Researcher: How does the starting antibody Fv sit on POP7, a protein subunit of ribonucleases P and MRP from Saccharomyces cerevisiae?

Target: MALKKNTHNKSTKRVTKHPSLKTLTHKQIHTTIFVKSTTPYVSALKRINKFLDSVHKQGSSYVAVLGMGKAVEKTLALGCHFQDQKNKKIEVYTKTIEVLDEVITEGQADIDMESDVEDDDKETQLKKRAVSGVELRIYV

Starting design: VH: QVQLVQSGAEVKKPGASVKVSCKAFGYTFTSYFIHWVRQAPGQGLEWVGWILPGFGYTNYAQKFQGRVTMTRDTSISTAYMELSRLRSDDTAVYYCARLDIYKHALVIWGQGTMVTVSS VL: DIQMTQSPSSVSASVGDRVTIACRASESIDSEVNWYQQRPGKAPQLLIYAASNLQSGVPSRFSGSGSGTDFTLTINSLQPEDFATYYCQQHYTLERTFGGGTKLEIK

Computed backbone of the complex, before any changes:
Amino acid sequence: MALKKNTHNKSTKRVTKHPSLKTLTHKQIHTTIFVKSTTPYVSALKRINKFLDSVHKQGSSYVAVLGMGKAVEKTLALGCHFQDQKNKKIEVYTKTIEVLDEVITEGQADIDMESDVEDDDKETQLKKRAVSGVELRIYV
Amino acid sequence: QVQLVQSGAEVKKPGASVKVSCKAFGYTFTSYFIHWVRQAPGQGLEWVGWILPGFGYTNYAQKFQGRVTMTRDTSISTAYMELSRLRSDDTAVYYCARLDIYKHALVIWGQGTMVTVSS
Amino acid sequence: DIQMTQSPSSVSASVGDRVTIACRASESIDSEVNWYQQRPGKAPQLLIYAASNLQSGVPSRFSGSGSGTDFTLTINSLQPEDFATYYCQQHYTLERTFGGGTKLEIK
């Protein structure tokens, strides 16, 4: 009789955590906008305009807009908007940061094991990966 | 009318380079990403990369790193894609397309440029 | 580097039929999938963006669904002009990838 192969149909889910970064200063909190890939483009435009209206009160001549990974395209497009439509001076800086992923692997107990494993069918690993991004500086 | 008009067909020998142009009409050229997509005869679509004319930033598919260069001339609203060290499997129609940033999709396409690489 | 696997590679159908085309991503990509139609000798045209939203001017007989890894394009009541090749495309990463295409042929 042919034996059944033990095949783990593991599903891998990547849960990206924010990098362990230093706390933003009070000035940076009020002059820096983070753009995610899910951030609506129009919402980002409105928020940048609001920050530009108040950035002088924070002692800064520019608003910083940060977009990492898949948000890079949207962030660069926002830069083009302010340069082309609002005649703002724009500086663009590239960045690479490390992020920590919580990688969760779900599996079954192996053949002939005492399968009294209650909560240990899951394996959790923290993995580093590099993420590219951009910082826009949009000057008043 | 928003449109992209590409340069004409090219015939090249292996080892040569080709430079395809994509001229933009009817919009602010510097504000929109231009993507390049190719299609070998009878085959599917393959993404080559993008350029953002306003800042000159580019992003290339790993397969083309080192062989492709994307440039633009903002004074004539024209994007370019140059592919070097051509091989027979580079024979394809090369499309430029403008990204709709809100949709994250290629909405406006050029007519395509046939590039044939043969000895 | 996300692989997009389309199935079937071709399908024969008659006018009026309902056709479903599948696209599977090698990892979860939320709803960041577009669908394109390409008629012979023409540039591709956007049909569906963000997995399920119809592009302007696309007939309501087209619909898209799915999230995560599994996506479908459905054409209800196939029309003569729908005989074309269909491509899915992910935009979850900066490096876009297309599926291999599904050629829809008249039976």

Modeller: Every structure and outcome here is a computed prediction, with no measured affinity behind it. H: and L: mark the heavy and light chains, unprefixed residues are the target's, and numbering is sequential along each chain.

The Fv lies mainly against a helical surface. In CDR-H2, H:L52, H:F55 and H:Y57 cover a hydrophobic patch including L76, C80, I90 and V92. H:T30 and H:S31 in CDR-H1 hydrogen-bond to D84, while H:I101 and H:Y102 in CDR-H3 rest against Y41. E73 takes a hydrogen bond from H:W50 and a salt bridge from L:R96, and L:E32 pairs with K70.

Researcher: With that as the template, what does H:G54R/H:H104Y do?

Modeller: It is predicted to improve binding and becomes the template. The CDR-H2 glycine only grazes C80 and Q83, whereas arginine lies along both, hydrogen-bonds to Q83 and forms a salt bridge with D84. In CDR-H3, tyrosine meets K74 more fully than histidine does. These gains apparently outweigh losing the H:T30 bond to D84 and some H:F55 packing, though neither change is isolated.

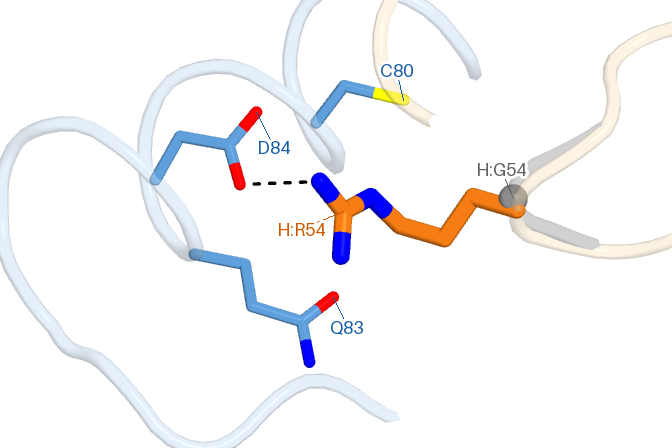
H:G54R beside C80, Q83 and D84, with the old side chain gray, the new one orange and target residues blue. Only one of the repeated predictions is pictured each time, with dashes for its possible hydrogen bonds; the text follows the consensus of the predictions, so the two can differ.

Researcher: What about H:I101V/L:Y92S?

Modeller: Predicted binding is weaker, so the template stays. Valine keeps isoleucine's contacts with Y41 and A77, and the CDR-L3 serine gains a backbone hydrogen bond with K70. The cost may lie elsewhere, as H:R54 loses its bond to Q83 and H:Y104 leaves K74.

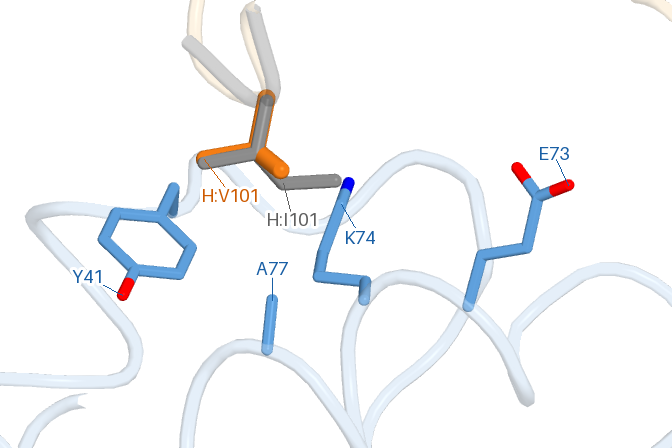
H:I101V with Y41, E73, K74 and A77.

Researcher: And H:F55L/H:Y104D/L:L94I?

Modeller: This candidate is predicted to impair binding severely and is dropped. In the template, H:F55 touches L76, I90 and V92, H:Y104 touches K74, and L:L94 touches K70 and E73. Disturbed packing is plausible, but the candidate cannot be placed reliably enough to tell.

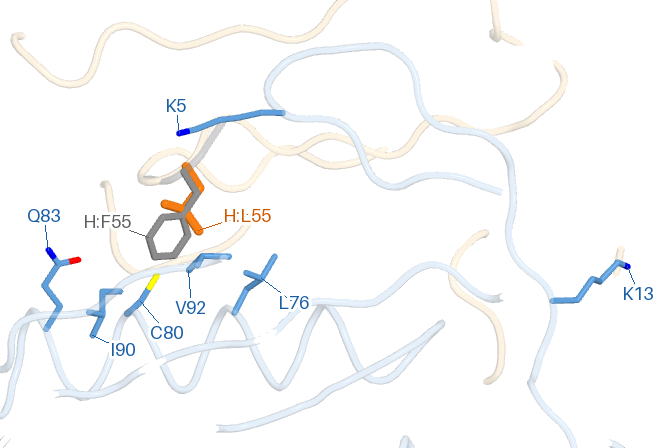
H:F55L with target residues including L76, I90 and V92.

Researcher: How does H:Y102D/H:Y104H/L:E32D fare?

Modeller: Predicted binding is improved, making this the template. The pose shifts. Where tyrosine leans on Y41 and V42, H:D102 fits against P40 and Y41, hydrogen-bonds to the Y41 backbone and forms a salt bridge with K74. The restored H:H104 bonds to the S37 backbone. In CDR-L1, L:D32 pairs with K70, whereas glutamate has no steady contact in the previous template. Short acidic side chains seem to suit these lysines, although the changes share the credit.

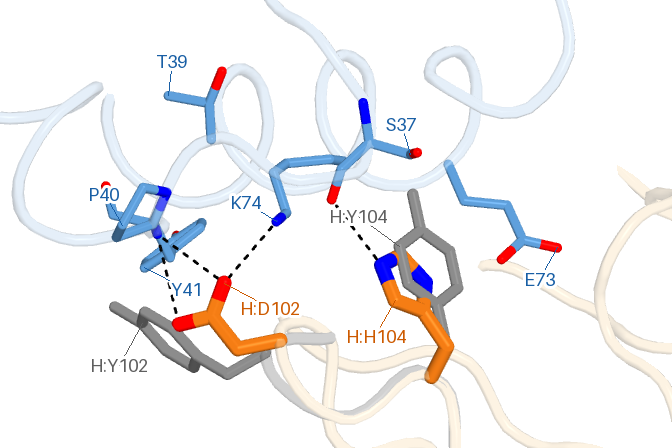
H:Y102D/H:Y104H near S37, P40, Y41 and K74.

Researcher: What does H:S31L do alone?

Modeller: Predicted binding is slightly stronger, and the change joins the template. Serine's hydrogen bond to D84 gives way to leucine packing against C80, D84 and Q85. The trade is probably affordable because H:T30 and H:R54 already give D84 polar partners.

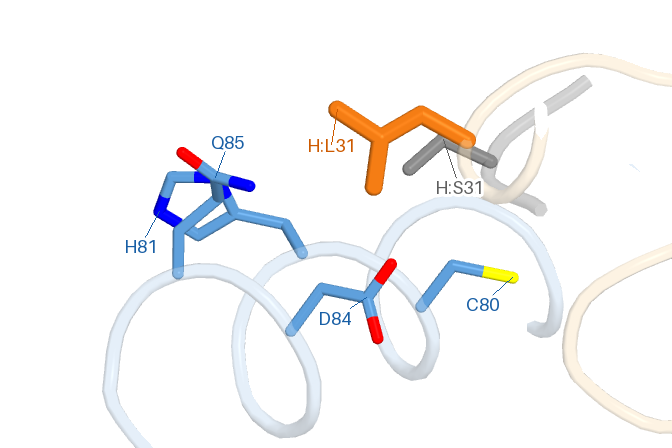
H:S31L beside C80, H81, D84 and Q85.

Researcher: What happens with H:H104T/L:Y92D?

Modeller: Predicted binding is essentially unchanged, and the template is kept. Threonine gives up histidine's hold on S37, while aspartate turns a glancing contact with K70 into a salt bridge and adds a backbone hydrogen bond with K5. The loss and gains may cancel.

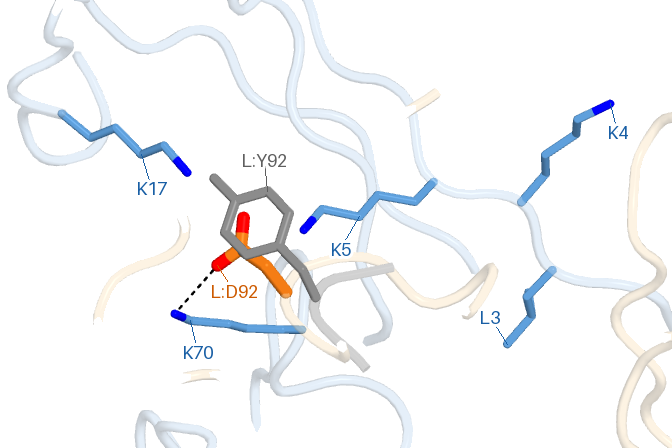
L:Y92D with target residues including K5 and K70.

Researcher: And H:T30N/L:D32W?

Modeller: The pair is predicted to impair binding, so neither is kept. Asparagine preserves the hydrogen bond to D84. Tryptophan lies against S37 and K70 but cannot replace aspartate's salt bridge, and L:D30 loses its bridge to K70 too. Lost charge pairing is the likelier cause.

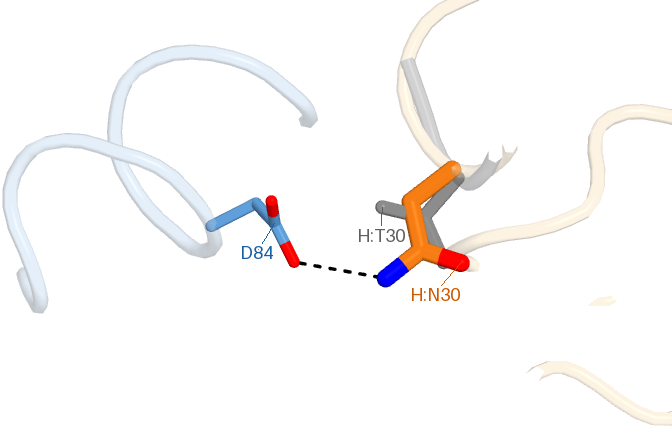
H:T30N beside D84.

Researcher: What if the pair is H:T30N/H:F33H?

Modeller: Predicted binding is about the same, leaving the template in place. Asparagine again bonds to D84, which supports suspecting the tryptophan in the previous candidate. The CDR-H1 histidine keeps phenylalanine's contact with E73 but not L76, which H:F55 now covers.

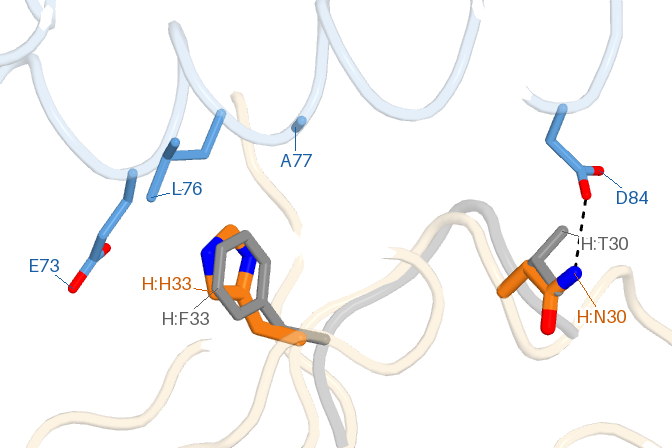
H:T30N/H:F33H with E73, L76, A77 and D84.

Researcher: How about H:F33Y/H:R54G/H:D102Y?

Modeller: Predicted binding is reduced, and the candidate is set aside. H:Y33 gains a hydrogen bond to the E73 backbone, and glycine makes a backbone bond with Q83. However, the salt bridges to D84 and K74 disappear, and H:Y102 finds no stable partner. Those losses probably dominate.

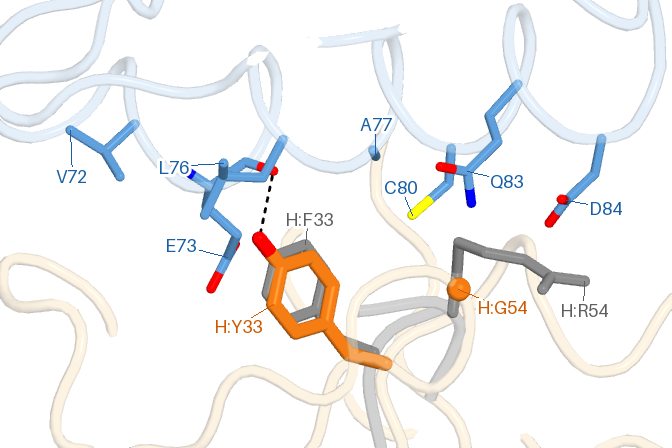
H:F33Y/H:R54G near E73, L76, C80, Q83 and D84.

Researcher: What comes of H:L31S/H:L52F/L:R96T?

Modeller: Predicted binding is far weaker, so the template stands. No trustworthy pose emerges, leaving only the old contacts to reason from. Threonine cannot reproduce the L:R96 salt bridge with E73, and phenylalanine might crowd L76 and C80, where H:L52 sits. Undoing H:L31 should cost only a little by itself.

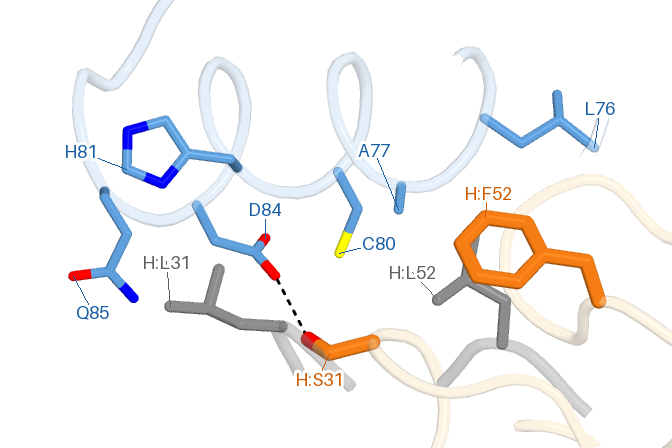
H:L31S/H:L52F with L76, C80, D84 and Q85.

Researcher: And H:Y57I?

Modeller: It leaves predicted binding roughly unchanged and is not adopted. Isoleucine still reaches L76 but loses V92, suggesting that this part of the hydrophobic patch does not require an aromatic ring.

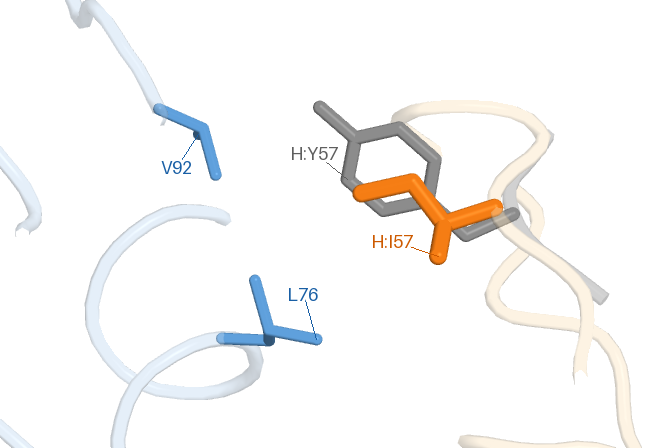
H:Y57I beside L76 and V92.

Researcher: What about H:L99F, in CDR-H3?

Modeller: Predicted binding hardly moves, and the template keeps leucine. Either side chain only brushes E73, so the extra bulk seems to find little to engage.

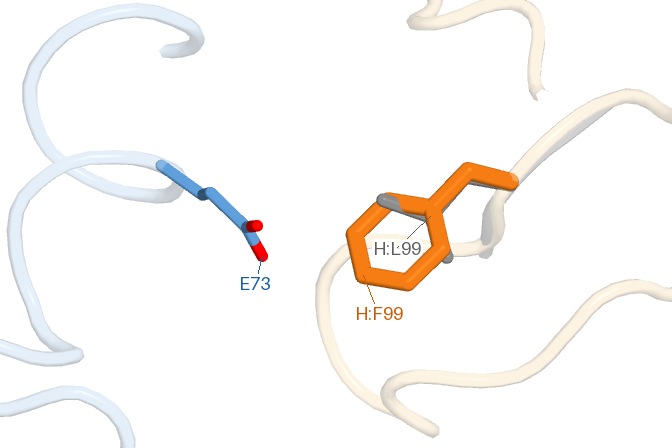
H:L99F near E73.

Researcher: How does H:T30Y/H:L52V/H:L99A compare?

Modeller: It is predicted to impair binding greatly and goes no further. Its placement is too uncertain to read contacts from. Tyrosine may disrupt the H:T30 bond to D84, valine may fall short of L76 and C80, and alanine may leave a cavity under CDR-H3, but these effects cannot be separated.

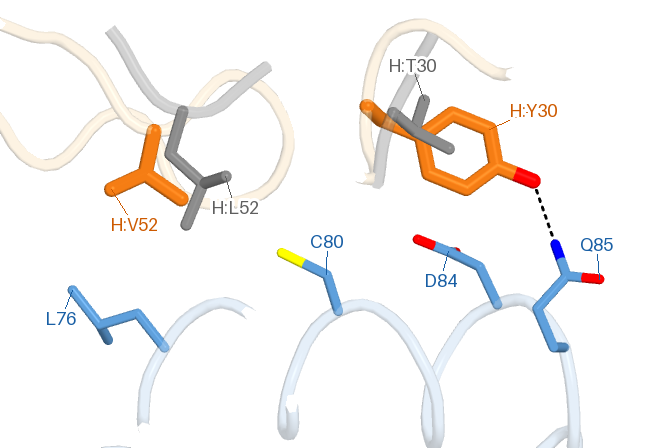
H:T30Y/H:L52V with L76, C80, D84 and Q85.

Researcher: What does H:L99H give?

Modeller: Predicted binding is about level with the template, which stays. Histidine sits against E73 more fully than leucine does, with no evident benefit from the added contact.

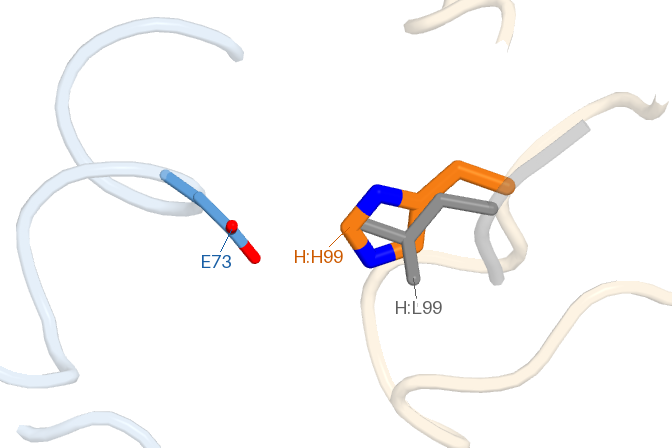
H:L99H beside E73.

Researcher: And H:Y57I/H:I101V?

Modeller: Predicted binding is effectively unchanged, and neither is carried forward. H:I57 only skims L76 and V92, while valine loses E73 but retains Y41, K74 and A77. Valine's tolerance here hints that the earlier H:I101V/L:Y92S result reflects the serine or the different template.

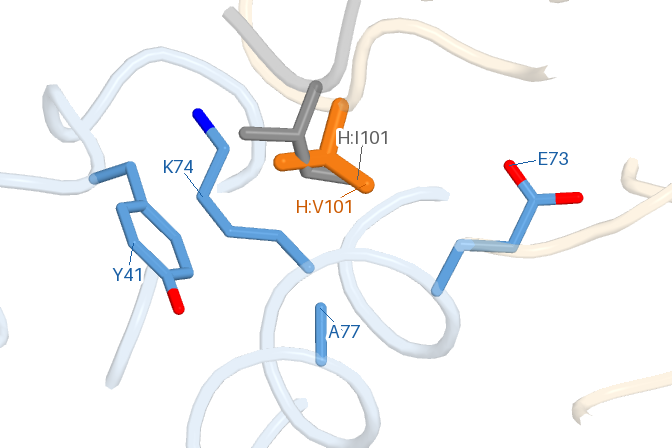
H:I101V among Y41, E73, K74 and A77.

Researcher: What about H:D102Y by itself?

Modeller: Predicted binding is much weaker, so aspartate stays. Tyrosine still touches Y41, but the bond to its backbone, the P40 contact and the K74 salt bridge vanish. The pose shifts, and H:I101 comes away from Y41 and A77. This isolates the aspartate's importance and suggests that it anchors the loop.

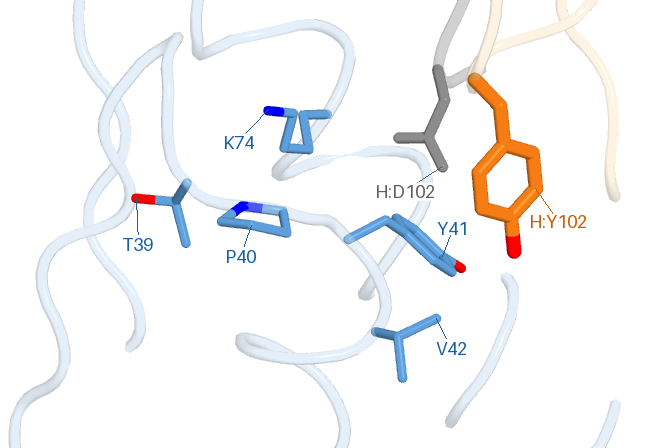
H:D102Y with P40, Y41, V42 and K74.

Researcher: What does H:W50Y do in CDR-H2?

Modeller: Predicted binding is practically unchanged, and the template keeps tryptophan. Tyrosine maintains the hydrogen bond to E73 and also rests against it, so its hydroxyl probably stands in for tryptophan's ring NH as the donor.

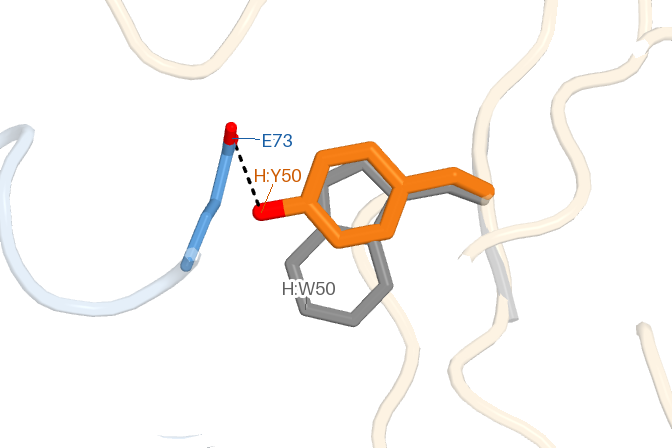
H:W50Y beside E73.

Researcher: And H:R54G/H:D102Y/H:H104G?

Modeller: Predicted binding is sharply reduced, and the template is retained. In a shifted pose, the salt bridges to D84 and K74 and the bond to S37 are gone. New hydrogen bonds from H:Y102 to the V42 backbone and from the H:G54 backbone to Q83 apparently cannot compensate. Since H:D102Y alone is so costly, the glycines' share is unclear.

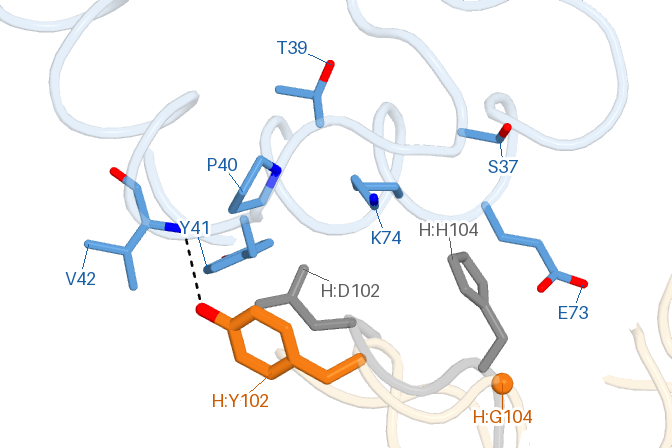
H:D102Y/H:H104G with S37, P40, Y41, V42 and K74.

Researcher: Which design is best overall?

Modeller: It is the template reached with H:S31L, which differs from the start by H:S31L/H:G54R/H:Y102D/L:E32D. Its predicted binding is far stronger than the starting design's, and its interface is modelled with confidence.

Final design: VH: QVQLVQSGAEVKKPGASVKVSCKAFGYTFTLYFIHWVRQAPGQGLEWVGWILPRFGYTNYAQKFQGRVTMTRDTSISTAYMELSRLRSDDTAVYYCARLDIDKHALVIWGQGTMVTVSS VL: DIQMTQSPSSVSASVGDRVTIACRASESIDSDVNWYQQRPGKAPQLLIYAASNLQSGVPSRFSGSGSGTDFTLTINSLQPEDFATYYCQQHYTLERTFGGGTKLEIK

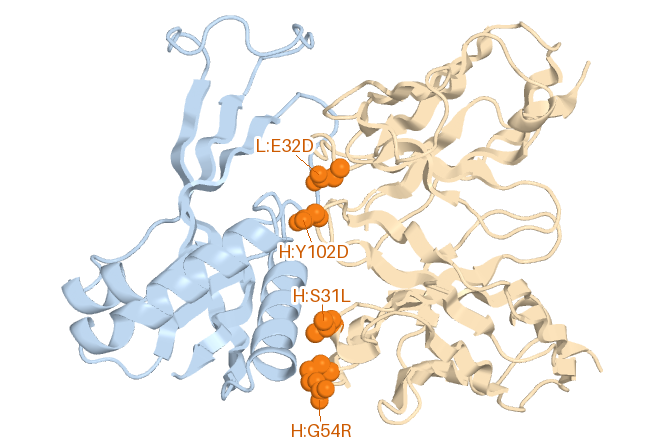
The whole final complex, with the target pale blue, the binder pale orange and the side chains that differ from the start as orange spheres.

Researcher: What does this target want from a binder?

Modeller: The predictions favor matched charges around a hydrophobic patch. The clearest case is H:D102, a short acid that reaches both K74 and the Y41 backbone. They also favor L:D30 and L:D32 facing K70, H:R54 facing D84 and L:R96 facing E73, though that evidence comes from contacts and combined changes. H:L52 and H:F55 supply nonpolar cover around L76, C80 and I90, H:I101 meets Y41 and A77, and H:L31 adds a little.

Hydrogen-bond donors allow some choice, with asparagine tolerated in place of H:T30 and tyrosine in place of H:W50. H:Y57 accepts isoleucine, and H:L99 accepts phenylalanine or histidine, without predicted gain. The predictions argue against trading the salt bridges for aromatic or small neutral side chains. They also suggest caution in resizing H:L52 or H:F55, since every candidate that does so, always alongside other changes, has far weaker predicted binding.